# Reading a nanobody interface with immunity protein 50

The starting design is a 120-residue nanobody (VHH) that sits against a helix and a strand of its target, immunity protein 50 of a polymorphic toxin system from Bacteroidota.

Starting nanobody: QVQLQESGGGLVQAGGSLRLSCAASGSTDNIIDMGWYRQAPGKQRELLASIDSTGKTYYADSVKDRFTISRDNAKNTVYLQINSLKPEDTAVYYCNSLTQEEGREILTYWGQGTQVTVSS

Target: MNEQVIGSINALLQRHQWCDFEIIEMKEDLRVGARTSFNPDYDFTIVFKSVFFVQCLSKWKTDTSVQAFSIPETAERKTINIQYGIEQGYTLFKIQPEDLNAPIYISSKHIILYQVTPAAQHNST

All structures here, and all verdicts on whether a change helps, harms or preserves binding, are computed rather than measured. Residues are numbered sequentially along each chain, not by an antibody scheme.

On the helix, target R15 meets the binder's CDR1 residue D33, framework Y37 and CDR2 residue S50, while the binder's framework L47 rests against target Q14. CDR3 supplies the rest: binder L98, L107 and T108 touch the helix, and binder R104 to I106 run alongside the strand. Each variant changes the binder and is compared with the baseline, the best design so far.

## The binder face opposite target R15

Could D33S boost the binder's affinity for the target? No, it is predicted to reduce binding sharply. Binder D33 lies against target R15 and forms a salt bridge with it, whereas the serine variant has no reliably modelled pose. Serine is polar but uncharged, so it probably makes a poor substitute beside the positive arginine.

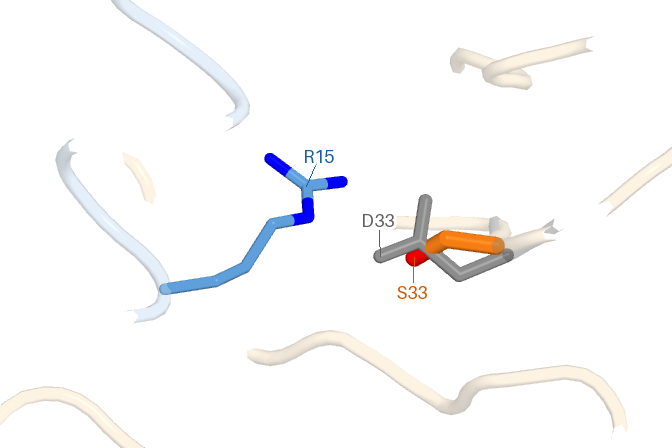
D33S is laid onto the baseline pose beside target R15, with the old side chain gray, the new one orange and the target residue blue. In every panel, a dashed line is a polar contact in that particular model; only those that persist from model to model count as bonds in the text.

Does D33G damage binding to the target? It does; predicted binding suffers badly, and the binder can no longer be placed with confidence. Glycine leaves no side chain to meet target R15 and may also loosen CDR1.

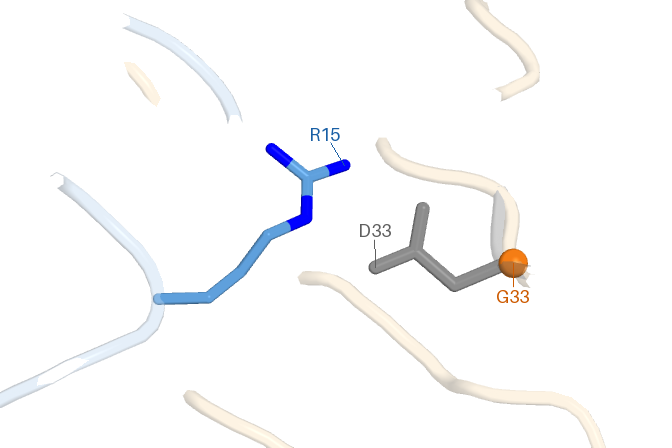
D33G is overlaid on the baseline pose near target R15.

How would you characterise the outcome of S50D? Predicted binding is severely impaired. Binder S50 touches target R15, so another negative charge might seem attractive, yet no dependable pose emerges. A carboxylate here may repel binder D33, or cost more to strip of water than the arginine repays.

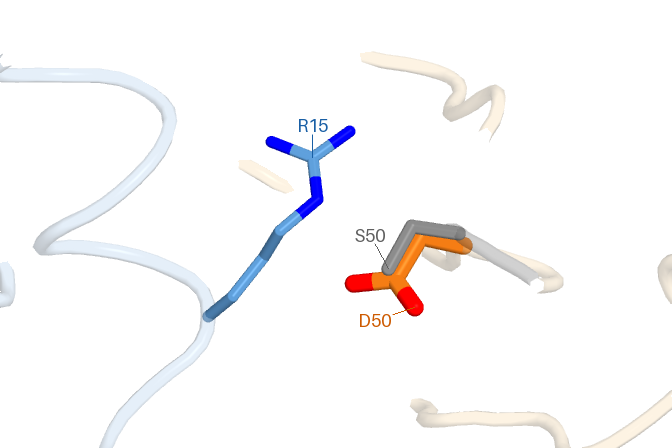
S50D is shown with target R15.

## CDR3 along the target's strand and helix

Does R104I compromise recognition of the target? Yes, modelled recognition is heavily compromised, leaving the pose uncertain. Binder R104 makes a backbone-to-backbone hydrogen bond with target Q115. Isoleucine could in principle make the same bond, so that contact alone does not explain the loss.

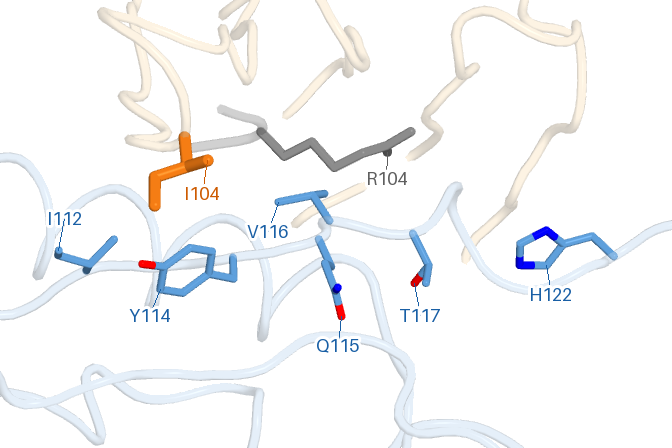
R104I is shown among target residues including Y114, Q115 and T117.

In which direction does T108E push binding? Steeply downward, the prediction says, with no trustworthy pose. Binder T108 sits against target S8, hydrogen-bonding to it through the side chain and to target Q4 and S8 through the backbone. A long, charged glutamate probably fits poorly so close to the helix.

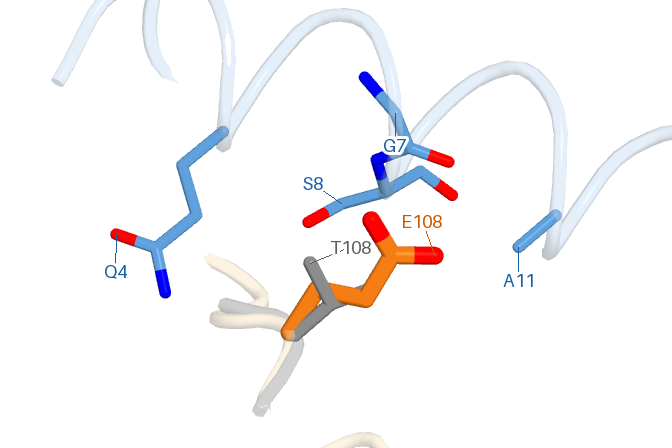
T108E is laid onto the baseline pose beside target Q4, G7, S8 and A11.

What is the expected effect of Q100V on binding? It is expected to enhance binding greatly. Binder Q100, in CDR3, only grazes target Q115, whereas valine settles against it. A compact, branched side chain can cover the nonpolar part of a glutamine while giving up little freedom of movement, which may explain the gain. Q100V joins the baseline.

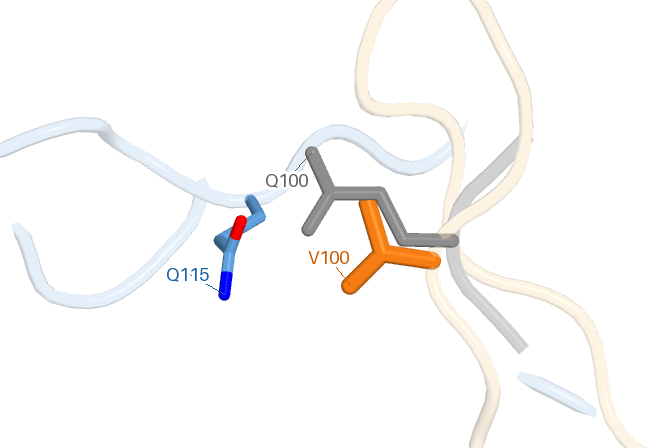
Q100V is shown with target Q115.

Could E105H strengthen the binder's hold on the target? No, computed binding falls steeply, and the pose becomes unreliable. In the baseline, binder E105 leans on target I112 without forming a salt bridge. Its flexible stem may suit that surface better than a histidine ring does, though the contact leaves the cause open.

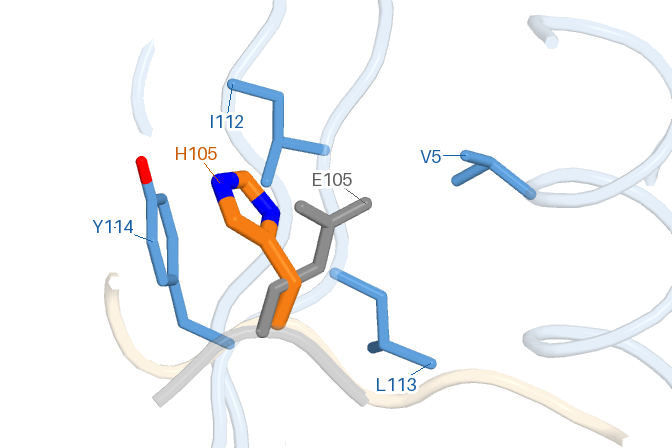
E105H is overlaid on the baseline pose near target V5, I112, L113 and Y114.

Does T108A damage binding? It doesn't; predicted binding improves. Alanine gives up the side-chain hydrogen bond to target S8 but still nestles against that residue and keeps the backbone bonds to target Q4 and S8. The hydroxyl thus seems dispensable, and a smaller side chain may sit more comfortably against the helix. The baseline now carries Q100V/T108A.

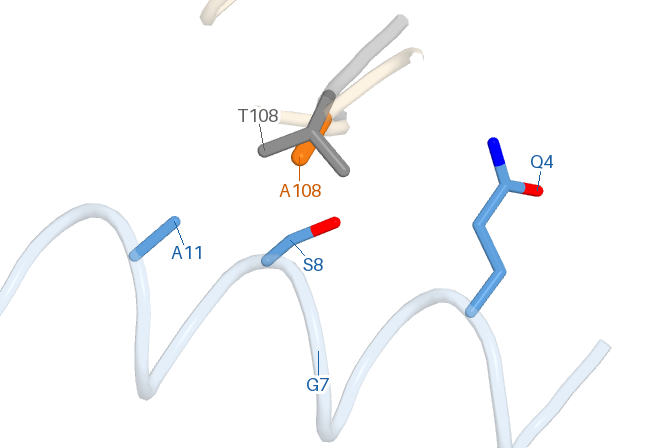
T108A is shown with target Q4, G7, S8 and A11.

## The arginine site and the strand pairing

How does S50D fare on this baseline? Predicted binding is impaired. This time a pose is available: aspartate touches target R15 as serine does, but gains no salt bridge, and binder L47 loses its contact with that arginine. The added charge appears to bring a cost without a compensating bond.

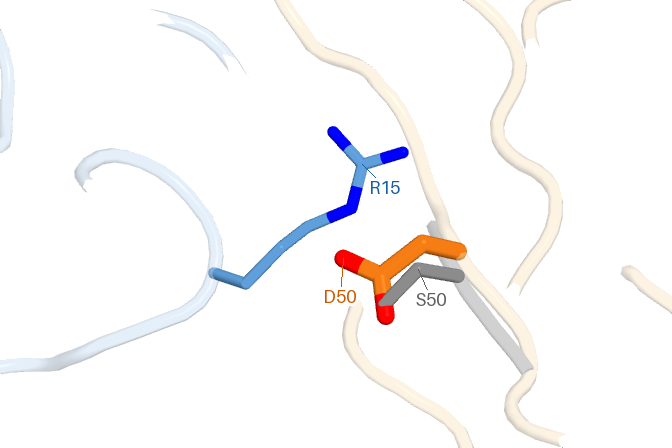
S50D is shown beside target R15.

Does I106D compromise recognition? Yes, modelled recognition deteriorates drastically, and no convincing pose remains. Binder I106 pairs its backbone with target L113 and lies across target L113, Y114 and Q115. Aspartate replaces that broad nonpolar surface with a short, charged group that probably prefers water.

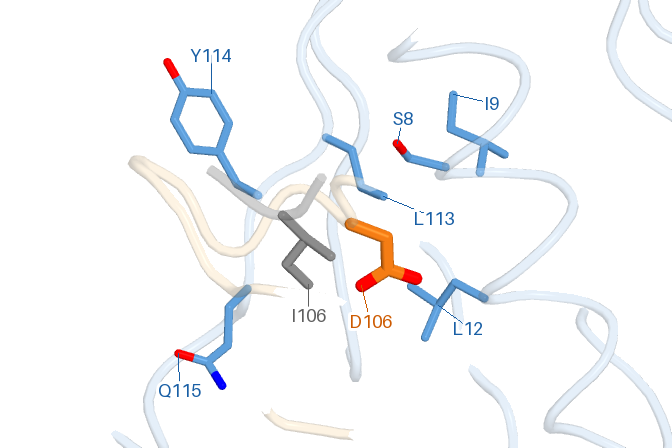
I106D is laid onto the baseline pose among target residues including L12, L113, Y114 and Q115.

Which way does D33L move binding? Downward, according to the prediction. Leucine touches target A11 and R15 but cannot form the salt bridge, and the binder shifts. Binder D52 now meets target R15 and forms a salt bridge with it, while binder L47 trades target Q14 for A11. Binder Y37 loses its hydrogen bonds to target Q14 and R15, so the replacement bridge seems to offer only partial compensation.

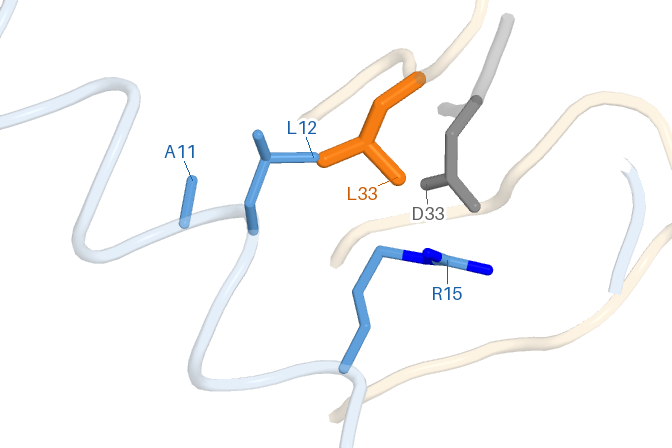
D33L is shown with target A11, L12 and R15.

What effect should we expect from I106T? It is expected to diminish binding greatly, with the binder's placement left in doubt. Threonine keeps isoleucine's strand-friendly branching but is smaller and more polar. Together with I106D, this suggests that covering target L113 to Q115 takes nonpolar bulk as well as a suitable backbone.

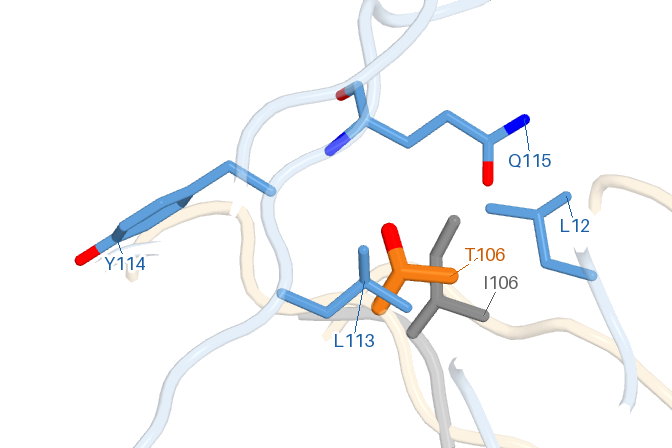
I106T is shown with target L12, L113, Y114 and Q115.

## Side chains facing the helix

Could L98V boost affinity? No, predicted binding drops far below the baseline, and the pose is unresolved. Binder L98 reaches target A11, L12 and R15. Valine is also hydrophobic but is a carbon shorter, so it probably cannot span this patch.

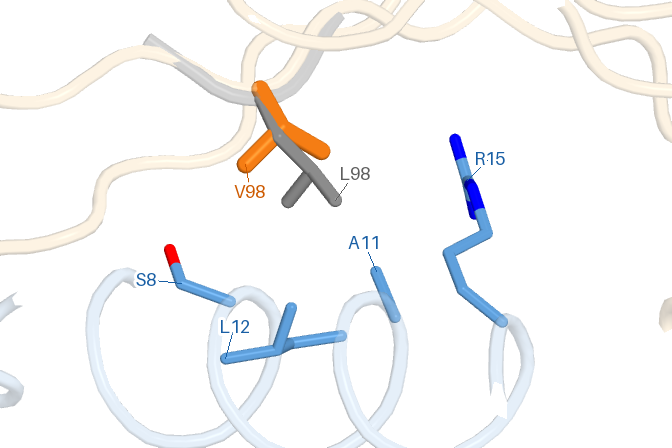
L98V is overlaid on the baseline pose beside target S8, A11, L12 and R15.

Does A108W harm binding? It does; computed binding suffers greatly, with no reliable arrangement of the complex. Binder A108 lies close enough to the helix for its backbone to bond to target Q4 and S8. Tryptophan's large ring probably obstructs that approach, in keeping with the loss for glutamate and the gain for alanine.

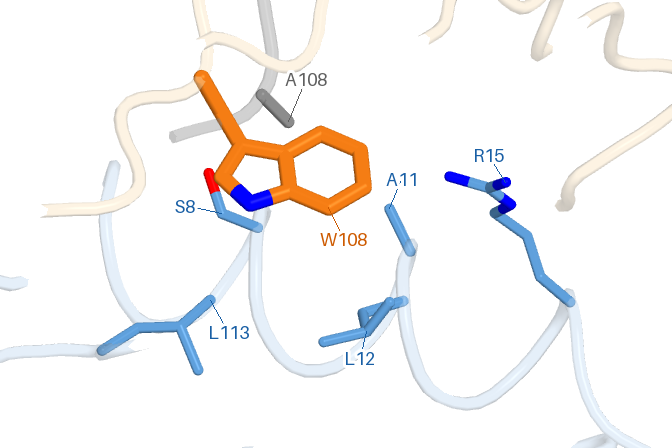
A108W is shown among target S8, A11, L12, R15 and L113.

How would you describe binding after L98D? It is predicted to be severely impaired, and the binder finds no clear placement. Aspartate might seem a partner for target R15, but the leucine it replaces also covers the nonpolar target residues A11 and L12. Like valine it has less bulk than leucine, and burying its charge there is probably costly.

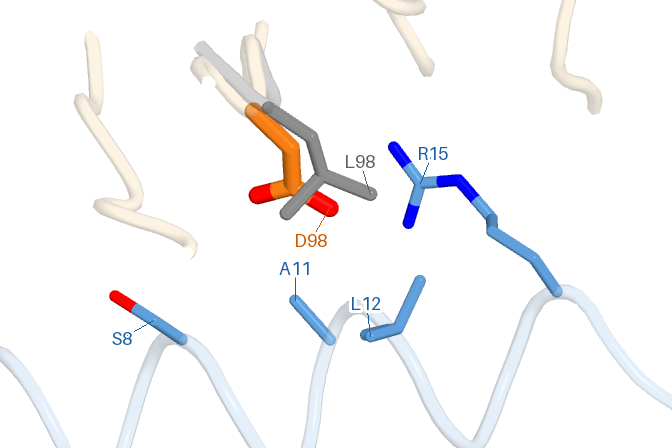
L98D is laid onto the baseline pose near target S8, A11, L12 and R15.

Does D33E compromise recognition of the target? Yes, and the predicted loss is large. Glutamate preserves both the packing and the salt bridge with target R15, although binder S50 loses touch with that arginine. These contacts hardly explain so large a drop, but the extra length may disturb the fit around it.

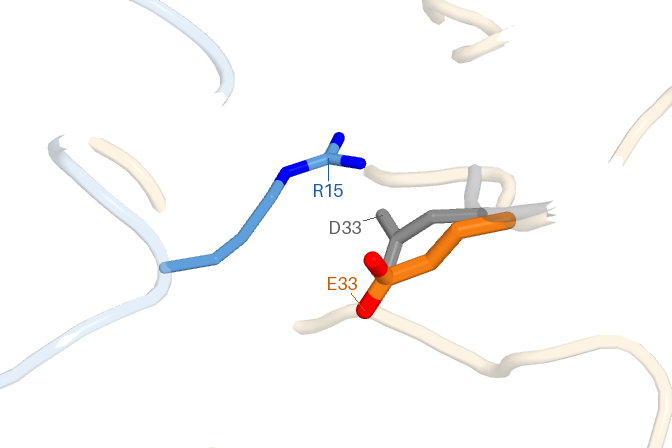
D33E is shown with target R15.

## CDR3 at the rim of the interface

In which direction does G103N push binding? Neither way; predicted binding stays about level. Glycine and asparagine alike only brush target Y114, which may be why the exchange matters little. Binder L47 loses its contact with target R15 at no evident cost, and the baseline keeps glycine.

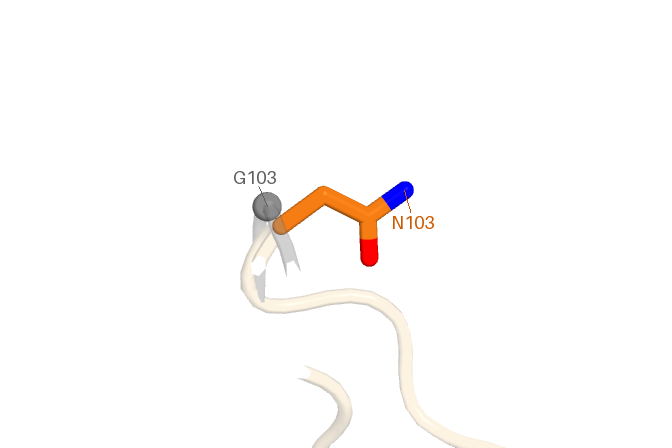
G103N is shown with no target residue close enough to be drawn.

What is the expected effect of Y109G? It is expected to diminish binding sharply, leaving no credible pose. Binder Y109 scarcely reaches target Q4, so direct contact does not account for the result. The tyrosine may support the shape of CDR3, or glycine may make the backbone beside binder A108 too flexible.

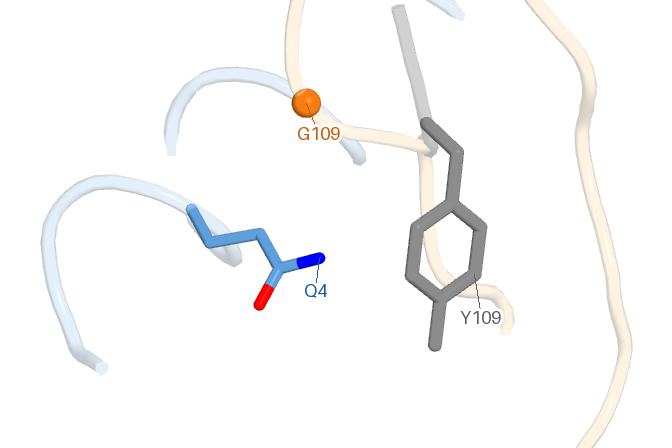
Y109G is overlaid on the baseline pose near target Q4.

## The interface as a whole

The best design overall is Q100V/T108A, which has a confidently modelled interface and is predicted to bind far better than the start.

Its sequence is: QVQLQESGGGLVQAGGSLRLSCAASGSTDNIIDMGWYRQAPGKQRELLASIDSTGKTYYADSVKDRFTISRDNAKNTVYLQINSLKPEDTAVYYCNSLTVEEGREILAYWGQGTQVTVSS

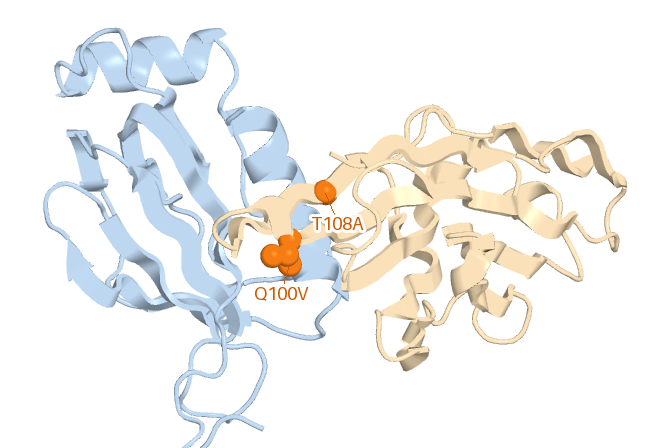
The final complex shows the target in pale blue and the binder in pale orange, with the side chains changed by Q100V/T108A as orange spheres.

Around target R15, the predictions favor aspartate at binder position 33 for the salt bridge, and small, neutral serine over aspartate at position 50. In the final model, binder Y37 and N96 hydrogen-bond to this arginine and binder L47 rests against it, though no variant tests those positions. Elsewhere on the helix, the predictions favor leucine's nonpolar reach at binder position 98 and a small alanine at 108, whose backbone bonds to target Q4 and S8.

Along the strand, they favor a compact valine at binder position 100 and hydrophobic isoleucine at 106, with the backbones of binder R104 and I106 paired to target Q115 and L113. They also favor keeping binder R104, which in the final model hydrogen-bonds to target T117 as well, along with binder E105 and Y109.

The changes to avoid, by these predictions, are removing or lengthening the binder's acid at 33, adding an acid at 50, placing smaller or polar side chains at 98 or 106, crowding 108, and trimming 109 to glycine merely because it makes so little contact.